User: The target is a DUF2087 domain-containing protein from Rhodobacterales: MGTQLYLYKPETITRALQNLRAQIIRDGEPGLEHVEALLQLRGDNLGPVPRKAKYHFRRGKLRVAIFAALRSGPCTGPEVVMRVCEAHGLAYEAMYRSVYAQLGQMKKSGYVRHEGRVWLAP

The starting nanobody, numbered sequentially along its chain, is: EVQLQASGGGLVQAGGSLRLSCAASGSDFDIPRWAWYRQSPGKERELVAKSYGVITTYADSVKGRFTISNDAAKNTVDLQMNSLKPEDTAVYYCNADVYIPDGDGYYFAEVWGQGTQVTVSS

The predicted pose of the binder on its target:
């Protein structure tokens, strides 16, 4: 008998798999069929299908992440998204619209400029 | 208004190669996501490849043979098609999710290029 399992109760594992499934659906990531198969093999329900909800940072955190991405100089939009996603373990496909929305808001407020194809800090 | 202009199609023998190119034109836009689709006679349009910055994904039928690449500064995307088969015969379409600033706001628009015929003879 190898690993002790009392660190994670069965219902905790069920919730973790259901949450992972919801994140895969929301983010459009691979692995949906594998997570669903695991839930079915365990005799667990799949859980609710999430409404399409935008991934979100807590207030102000995405702005900080964008400033961090721009610290080393001008970036194209895709470079900003890529750096934010790499720094925070996020999927690009799930985040690019949110990052661009925040960039637009930051431009409106004067925190960044958009010149040609690049974004800059003032 | 943002427009996509595709080029590079033609007739090629099986085993040969072609490179498709697509350029976006307009002002005040960015493209966080590119895609190539294709449509064979009598079939539905299918996704061939997606590009999100440096992240790429491919349909199983083209993995290892096709390479999507983009140049964010020039707003171009290419599809290098190697080891072509008669089954790759189709009209190929470039596609983009485009970020467009609009006054104090923004919107996203999905834009399609004109189709370009690729014909692979045996």
């Amino acid at each position: 008998m190898g690993t002790q399992l009392y660190l994670y109760k069965p219902e905790t594992i069920t919730r973790a798999l259901q949450n992972l499934r919801a994140q895969i659906i929301r983010d459009g990531e691979p692995g949906l069929e594998h997570v669903e198969a695991l839930l079915q093999l365990r005799g667990d329900n799949l859980g609710p299908v999430p409404r399409k909800a935008k991934y979100h940072f807590r207030r102000g955190k995405l702005r900080v992440a964008i400033f961090a991405a721009l610290r080393s100089g001008p970036c194209t939009g895709p470079e900003v998204v890529m750096r934010v996603c790499e720094a925070h373990g996020l999927a690009y496909e799930a985040m690019y619209r949110s990052v661009y929305a925040q960039l637009g808001q930051m431009k409106k407020s004067g925190y960044v400029r958009h010149e040609g194809r690049v974004w800059l800090a003032p | 208004e943002v427009q996509l202009q595709a080029s590079g199609g033609g007739l090629v023998q099986a085993g040969g190669s072609l490179r498709l190119s697509c350029a976006a034109s307009g002002s005040d836009f960015d493209i966080p996501r590119w895609a190539w689709y294709r449509q064979s006679p009598g079939k539905e349009r299918e996704l061939v490849a997606k590009s999100y910055g440096v992240i790429t994904t491919y349909a199983d039928s083209v993995k290892g043979r096709f390479t999507i690449s983009n140049d964010a500064a020039k707003n171009t995307v290419d599809l290098q098609m190697n080891s072509l088969k008669p089954e790759d015969t189709a009209v190929y379409y470039c596609n983009a999710d485009v970020y467009i600033p609009d006054g104090d706001g923004y919107y996203f628009a999905e834009v399609w290029g004109q189709g370009t015929q690729v014909t692979v003879s045996s």

Expert: All structures and binding changes here are predicted by a computational model, not measured.

User: What does Y52→M/D104→N do to the binder?

Expert: In CDR2, Y52 lies against target Y92, E93 and Y96 and hydrogen-bonds to E93, while D104 in CDR3 touches target K108. The variant is a far better predicted binder and becomes the template. M52 keeps only the packing against Y92 and E93, N104 still meets K108, and binder I55 gains contact with Y92. A slimmer, flexible side chain may let CDR2 settle closer, though the two substitutions are not separated here.

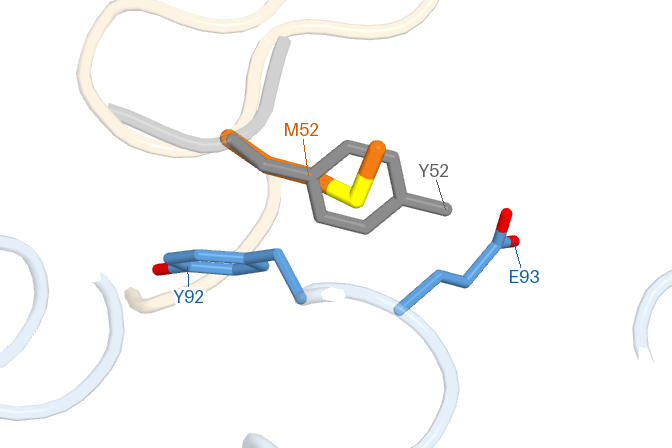
Y52→M beside target Y92 and E93, with the old binder overlaid on the new pose (old side chain gray, new orange, target blue). Each close-up shows one of several predicted models, with close polar atoms joined by dashes; the description keeps to bonds found in a majority of the models.

User: What about R33→F/M52→K?

Expert: R33 in CDR1 rests on target Y96, and M52 on target Y92 and E93. This pair is expected to hurt badly. F33 touches E93 and Y96, and K52 adds a salt bridge to E93, but binder I55 leaves target M82 and Y92, and binder N75 loses its hydrogen bond to target R117. The new charge pair probably cannot repay those losses.

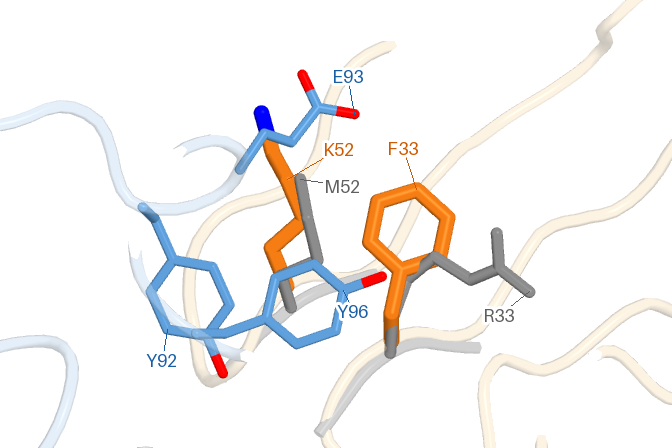
R33→F/M52→K with target Y92, E93 and Y96.

User: How does P32→F/P101→M/F108→S fare?

Expert: P32 in CDR1 nestles against target Y96 and Y100, with a backbone hydrogen bond to Y92. In CDR3, P101 grazes target K107 and H114, and F108 covers target R97 and Y100. The predicted effect is strongly negative. No reliable pose emerges, so new contacts cannot be read. Crowding at binder position 32 and the missing ring at 108 are both plausible causes.

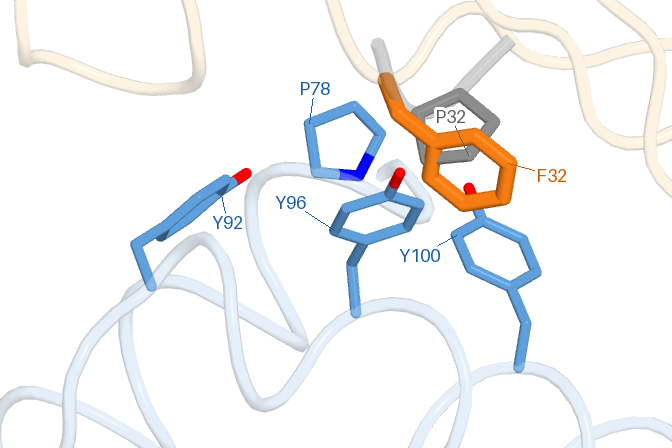
P32→F amid target P78, Y92, Y96 and Y100.

User: And D97→S?

Expert: D97 in CDR3 touches and hydrogen-bonds to target Y96, and forms a salt bridge with target R97. The variant is predicted to bind more weakly. Serine keeps the Y96 contacts but cannot make the bridge. Binder R33 and E110 now pair with target E93 and R97 respectively, apparently without replacing a negative charge at this exact spot.

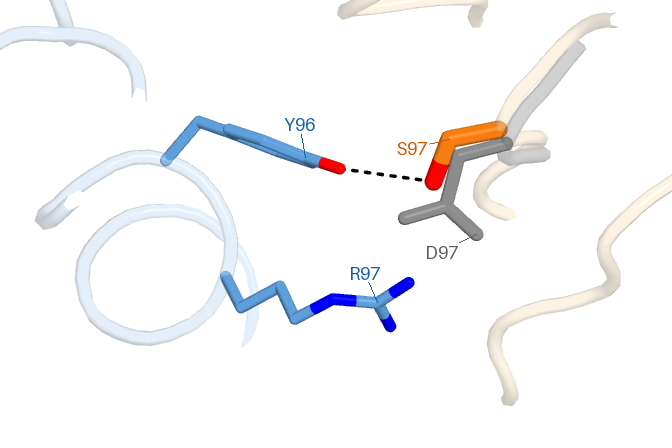
D97→S next to target Y96 and R97.

User: What happens with Y99→F?

Expert: Y99 in CDR3 leans on target Y100 and W119. Removing its hydroxyl is predicted to stabilize the complex, so F99 joins the template. The ring keeps both partners. Binder D28 gains a hydrogen bond to target H114, binder D30 gains one to the target G77 backbone, and binder T57 reaches target N45, while binder F29 loses a backbone bond to target R117. A less polar ring may sit more comfortably on this aromatic patch.

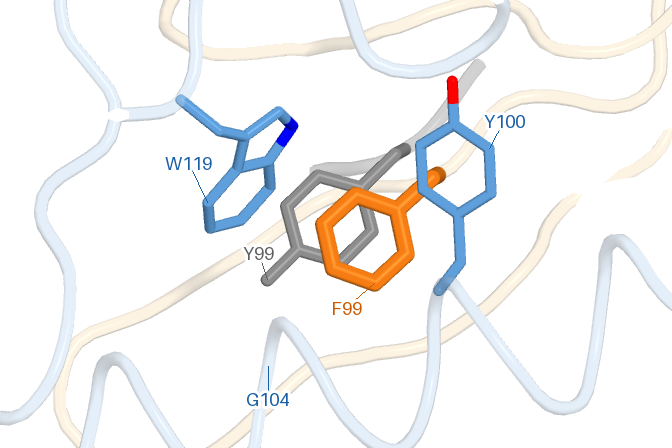
Y99→F with target Y100, G104 and W119.

User: What does G53→S do?

Expert: G53 in CDR2 only brushes target P78 and Y92. Predicted binding is essentially unchanged, and the template keeps glycine. Serine contacts target M82 and Y92, and binder I55 reaches target L46. There seems to be room for a small side chain, but the added contacts bring no clear gain.

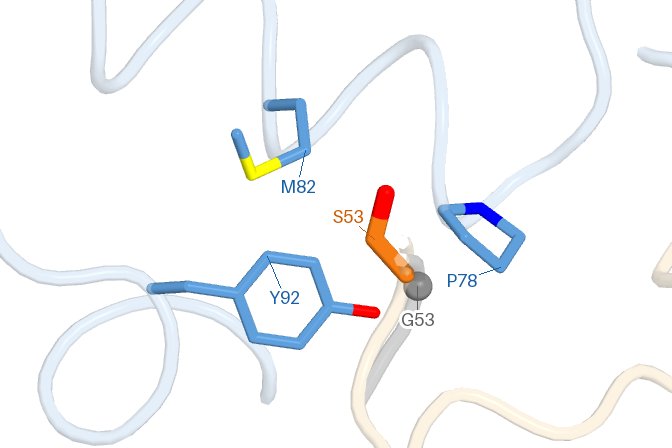
G53→S near target P78, M82 and Y92.

User: And P32→K on its own?

Expert: This replaces the proline that meets target Y92, Y96 and Y100. The variant is a far poorer predicted binder, and the model cannot place it with confidence. Here the loss traces to one position: the compact, rigid proline probably both shapes CDR1 and fits the tyrosines in a way that a long, charged lysine cannot.

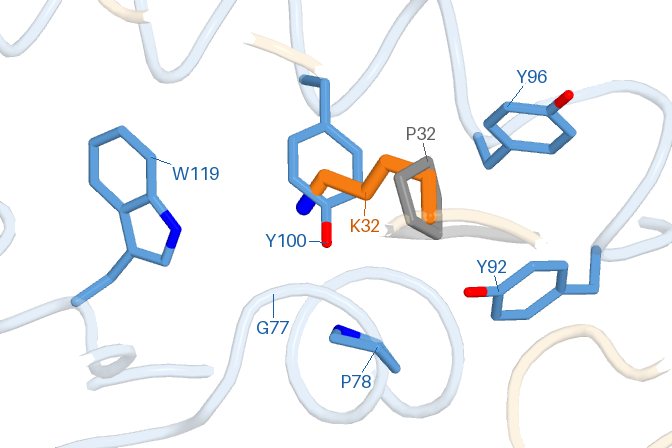
P32→K overlaid on the earlier design's pose, with target G77, P78, Y92, Y96, Y100 and W119.

User: What comes of D30→V/P101→G/F108→Q?

Expert: D30 in CDR1 hydrogen-bonds to target Y100 and the G77 backbone, and forms a salt bridge with target R117. P101 touches target K107, and F108 target R97 and Y100. Together the substitutions are predicted to destabilize the complex severely, leaving no dependable pose. Valine cannot make aspartate's polar bonds, glycine loosens the loop and glutamine lacks a ring, so any of them could contribute.

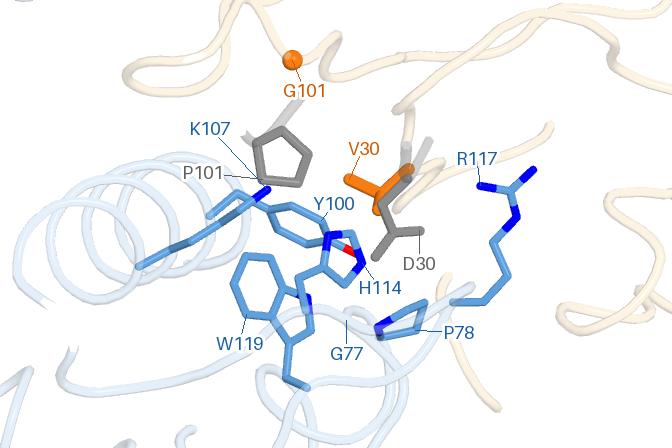
D30→V/P101→G with target G77, P78, Y100, K107, H114, R117 and W119.

User: How about T57→L/F108→D?

Expert: T57 in CDR2 sits against target N45, and F108 against target R97 and Y100. This variant is predicted to bind much more weakly. L57 adds target L46, but D108 has no lasting partner. Despite some gains elsewhere, binder I55 and D97 lose their packing against target Y92 and Y96 respectively. Losing the flat ring at 108 is a likely cause, though that change is not isolated.

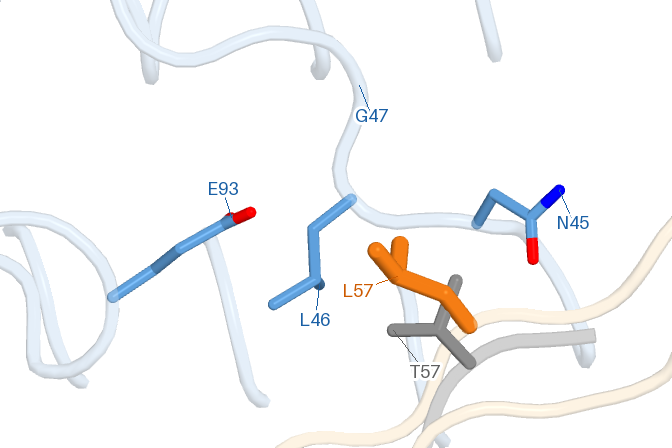
T57→L with target N45, L46, G47 and E93.

User: What about T57→N alone?

Expert: The threonine's one partner is target N45. The predicted effect is neutral, and the template stays as it is. Asparagine touches the same residue, suggesting that either small polar side chain serves here.

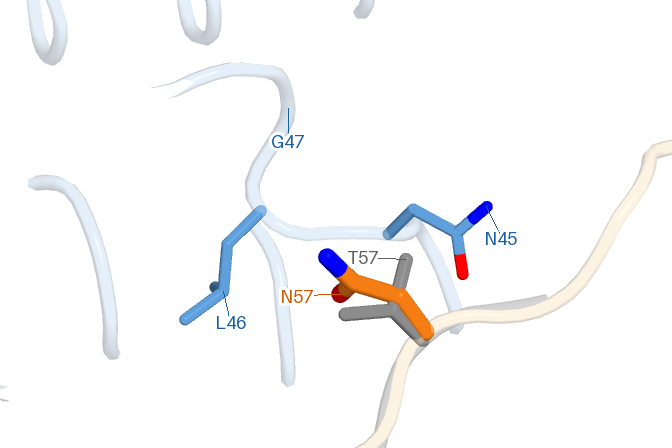
T57→N beside target N45, L46 and G47.

User: What does F99→P change?

Expert: F99 contacts target Y100 and W119. With proline, the variant is predicted to bind about as well, and F99 stays in the template. P99 touches only Y100, and the pose shifts. Binder D30 and Y106 gain packing against target R117 and Y100 respectively, while binder D28 loses its bond to target H114 and binder T57 leaves target N45. The rearrangement may compensate for the missing aromatic ring.

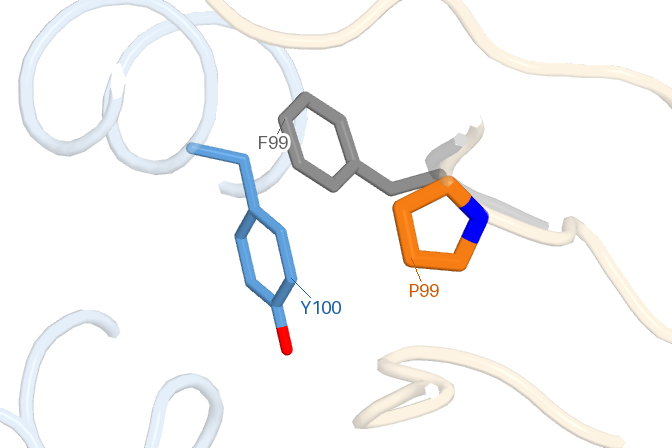
F99→P at target Y100, with the old binder overlaid on the new pose.

User: And F99→L?

Expert: The starting point is again the ring against target Y100 and W119. Leucine is expected to hurt greatly. It keeps only Y100, and binder Y106 comes off target A101, although binder I55 and F108 gain contacts. Losing W119 cannot be the whole explanation, since proline loses it too. Perhaps leucine fails to bring about a compensating shift, but the contacts do not settle this.

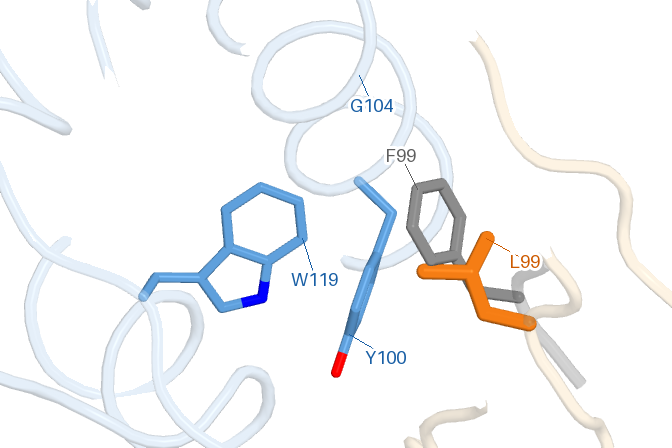
F99→L with target Y100, G104 and W119.

User: How does G53→S/Y58→V/P101→I fare?

Expert: G53 skims target P78 and Y92, Y58 in CDR2 hydrogen-bonds through its backbone to target N45, and P101 touches target K107. The variant is predicted to bind more tightly, and all three substitutions enter the template. S53 meets target M82 and Y92, V58 keeps the backbone bond, and I101 spans target K107, H114 and W119. Binder Y106 adds a hydrogen bond to the target A101 backbone and contact with Q105, and binder F108 reaches target Y96. Since S53 alone is neutral, isoleucine's broader nonpolar contact is a plausible reason, but its share is uncertain.

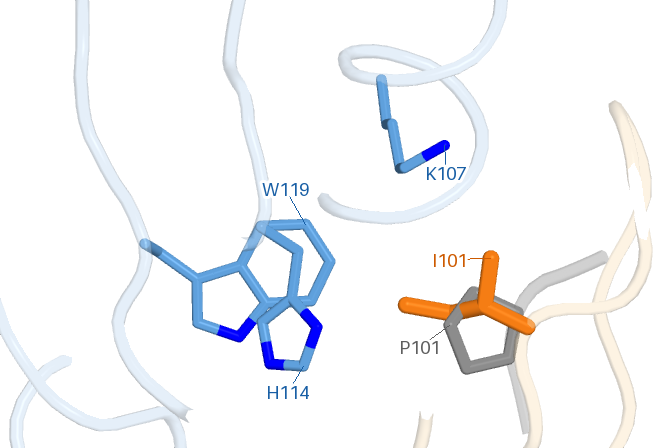
P101→I with target K107, H114 and W119.

User: What happens with I55→F/F99→W/N104→Q?

Expert: I55 in CDR2 lies on target M82 and Y92, F99 on target Y100 and W119, and N104 just reaches target K108. The result is a poorer predicted binder. F55 adds target Q40 and L46, but W99 loses W119 and Q104 has no persistent contact. Binder D28, F29 and D30 also lose contacts with target H114, R117 and W119 respectively. The bulkier side chains may ease CDR1 away from the target.

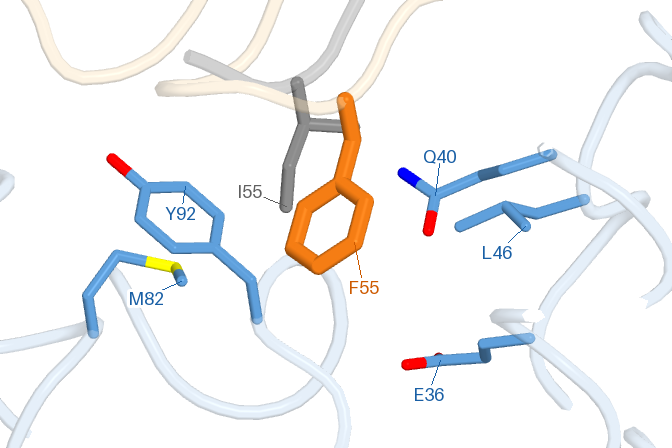
I55→F among target E36, Q40, L46, M82 and Y92.

User: And T57→N/N104→D?

Expert: T57 touches target N45, and N104 has only glancing contact with target K108. The pair is expected neither to help nor to hurt, so the template stands. Both contacts persist as before. Position 104 is probably too peripheral for a negative charge near K108 to matter much.

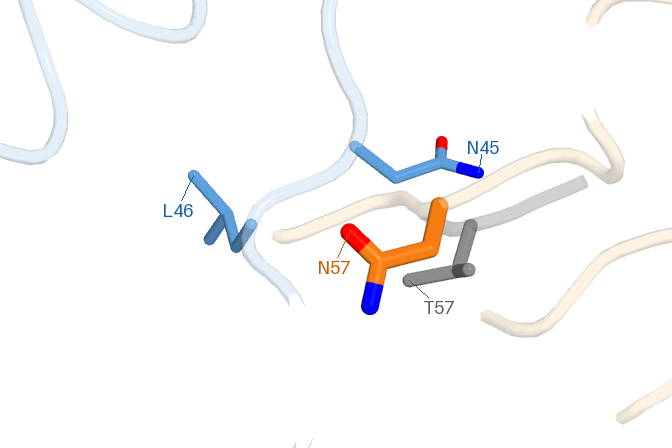
T57→N beside target N45 and L46.

User: Which design is best overall?

Expert: The template carrying Y52→M/G53→S/Y58→V/Y99→F/P101→I/D104→N is a far better predicted binder than the start, with a confidently modelled interface: EVQLQASGGGLVQAGGSLRLSCAASGSDFDIPRWAWYRQSPGKERELVAKSMSVITTVADSVKGRFTISNDAAKNTVDLQMNSLKPEDTAVYYCNADVFIIDGNGYYFAEVWGQGTQVTVSS

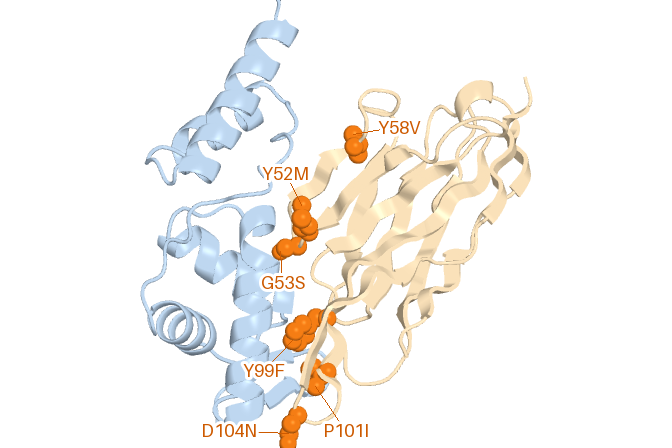
The whole final complex, with the target pale blue, the binder pale orange and the substituted side chains as orange spheres.

User: What does this target want from a binder?

Expert: The predictions favor snug nonpolar packing around target Y92, Y96, Y100 and W119. The binder supplies it with proline at 32, methionine at 52, isoleucines at 55 and 101, and phenylalanines at 99 and 108, although proline also serves at 99 in a shifted pose. Polar anchors surround this core: binder D97 and K50 pair with target R97 and E93, while binder D30 and Y106 add hydrogen bonds. Binder positions 53, 57 and 104 tolerate modest polar substitutions.

The predictions argue against lysine at 32, leucine at 99 and removing the charge at 97. Less certainly, because these come only in combinations, they also disfavor replacing D30 or F108, putting lysine at 52, and enlarging 55 and 99. An extra contact seems to be worth little if it costs the existing fit.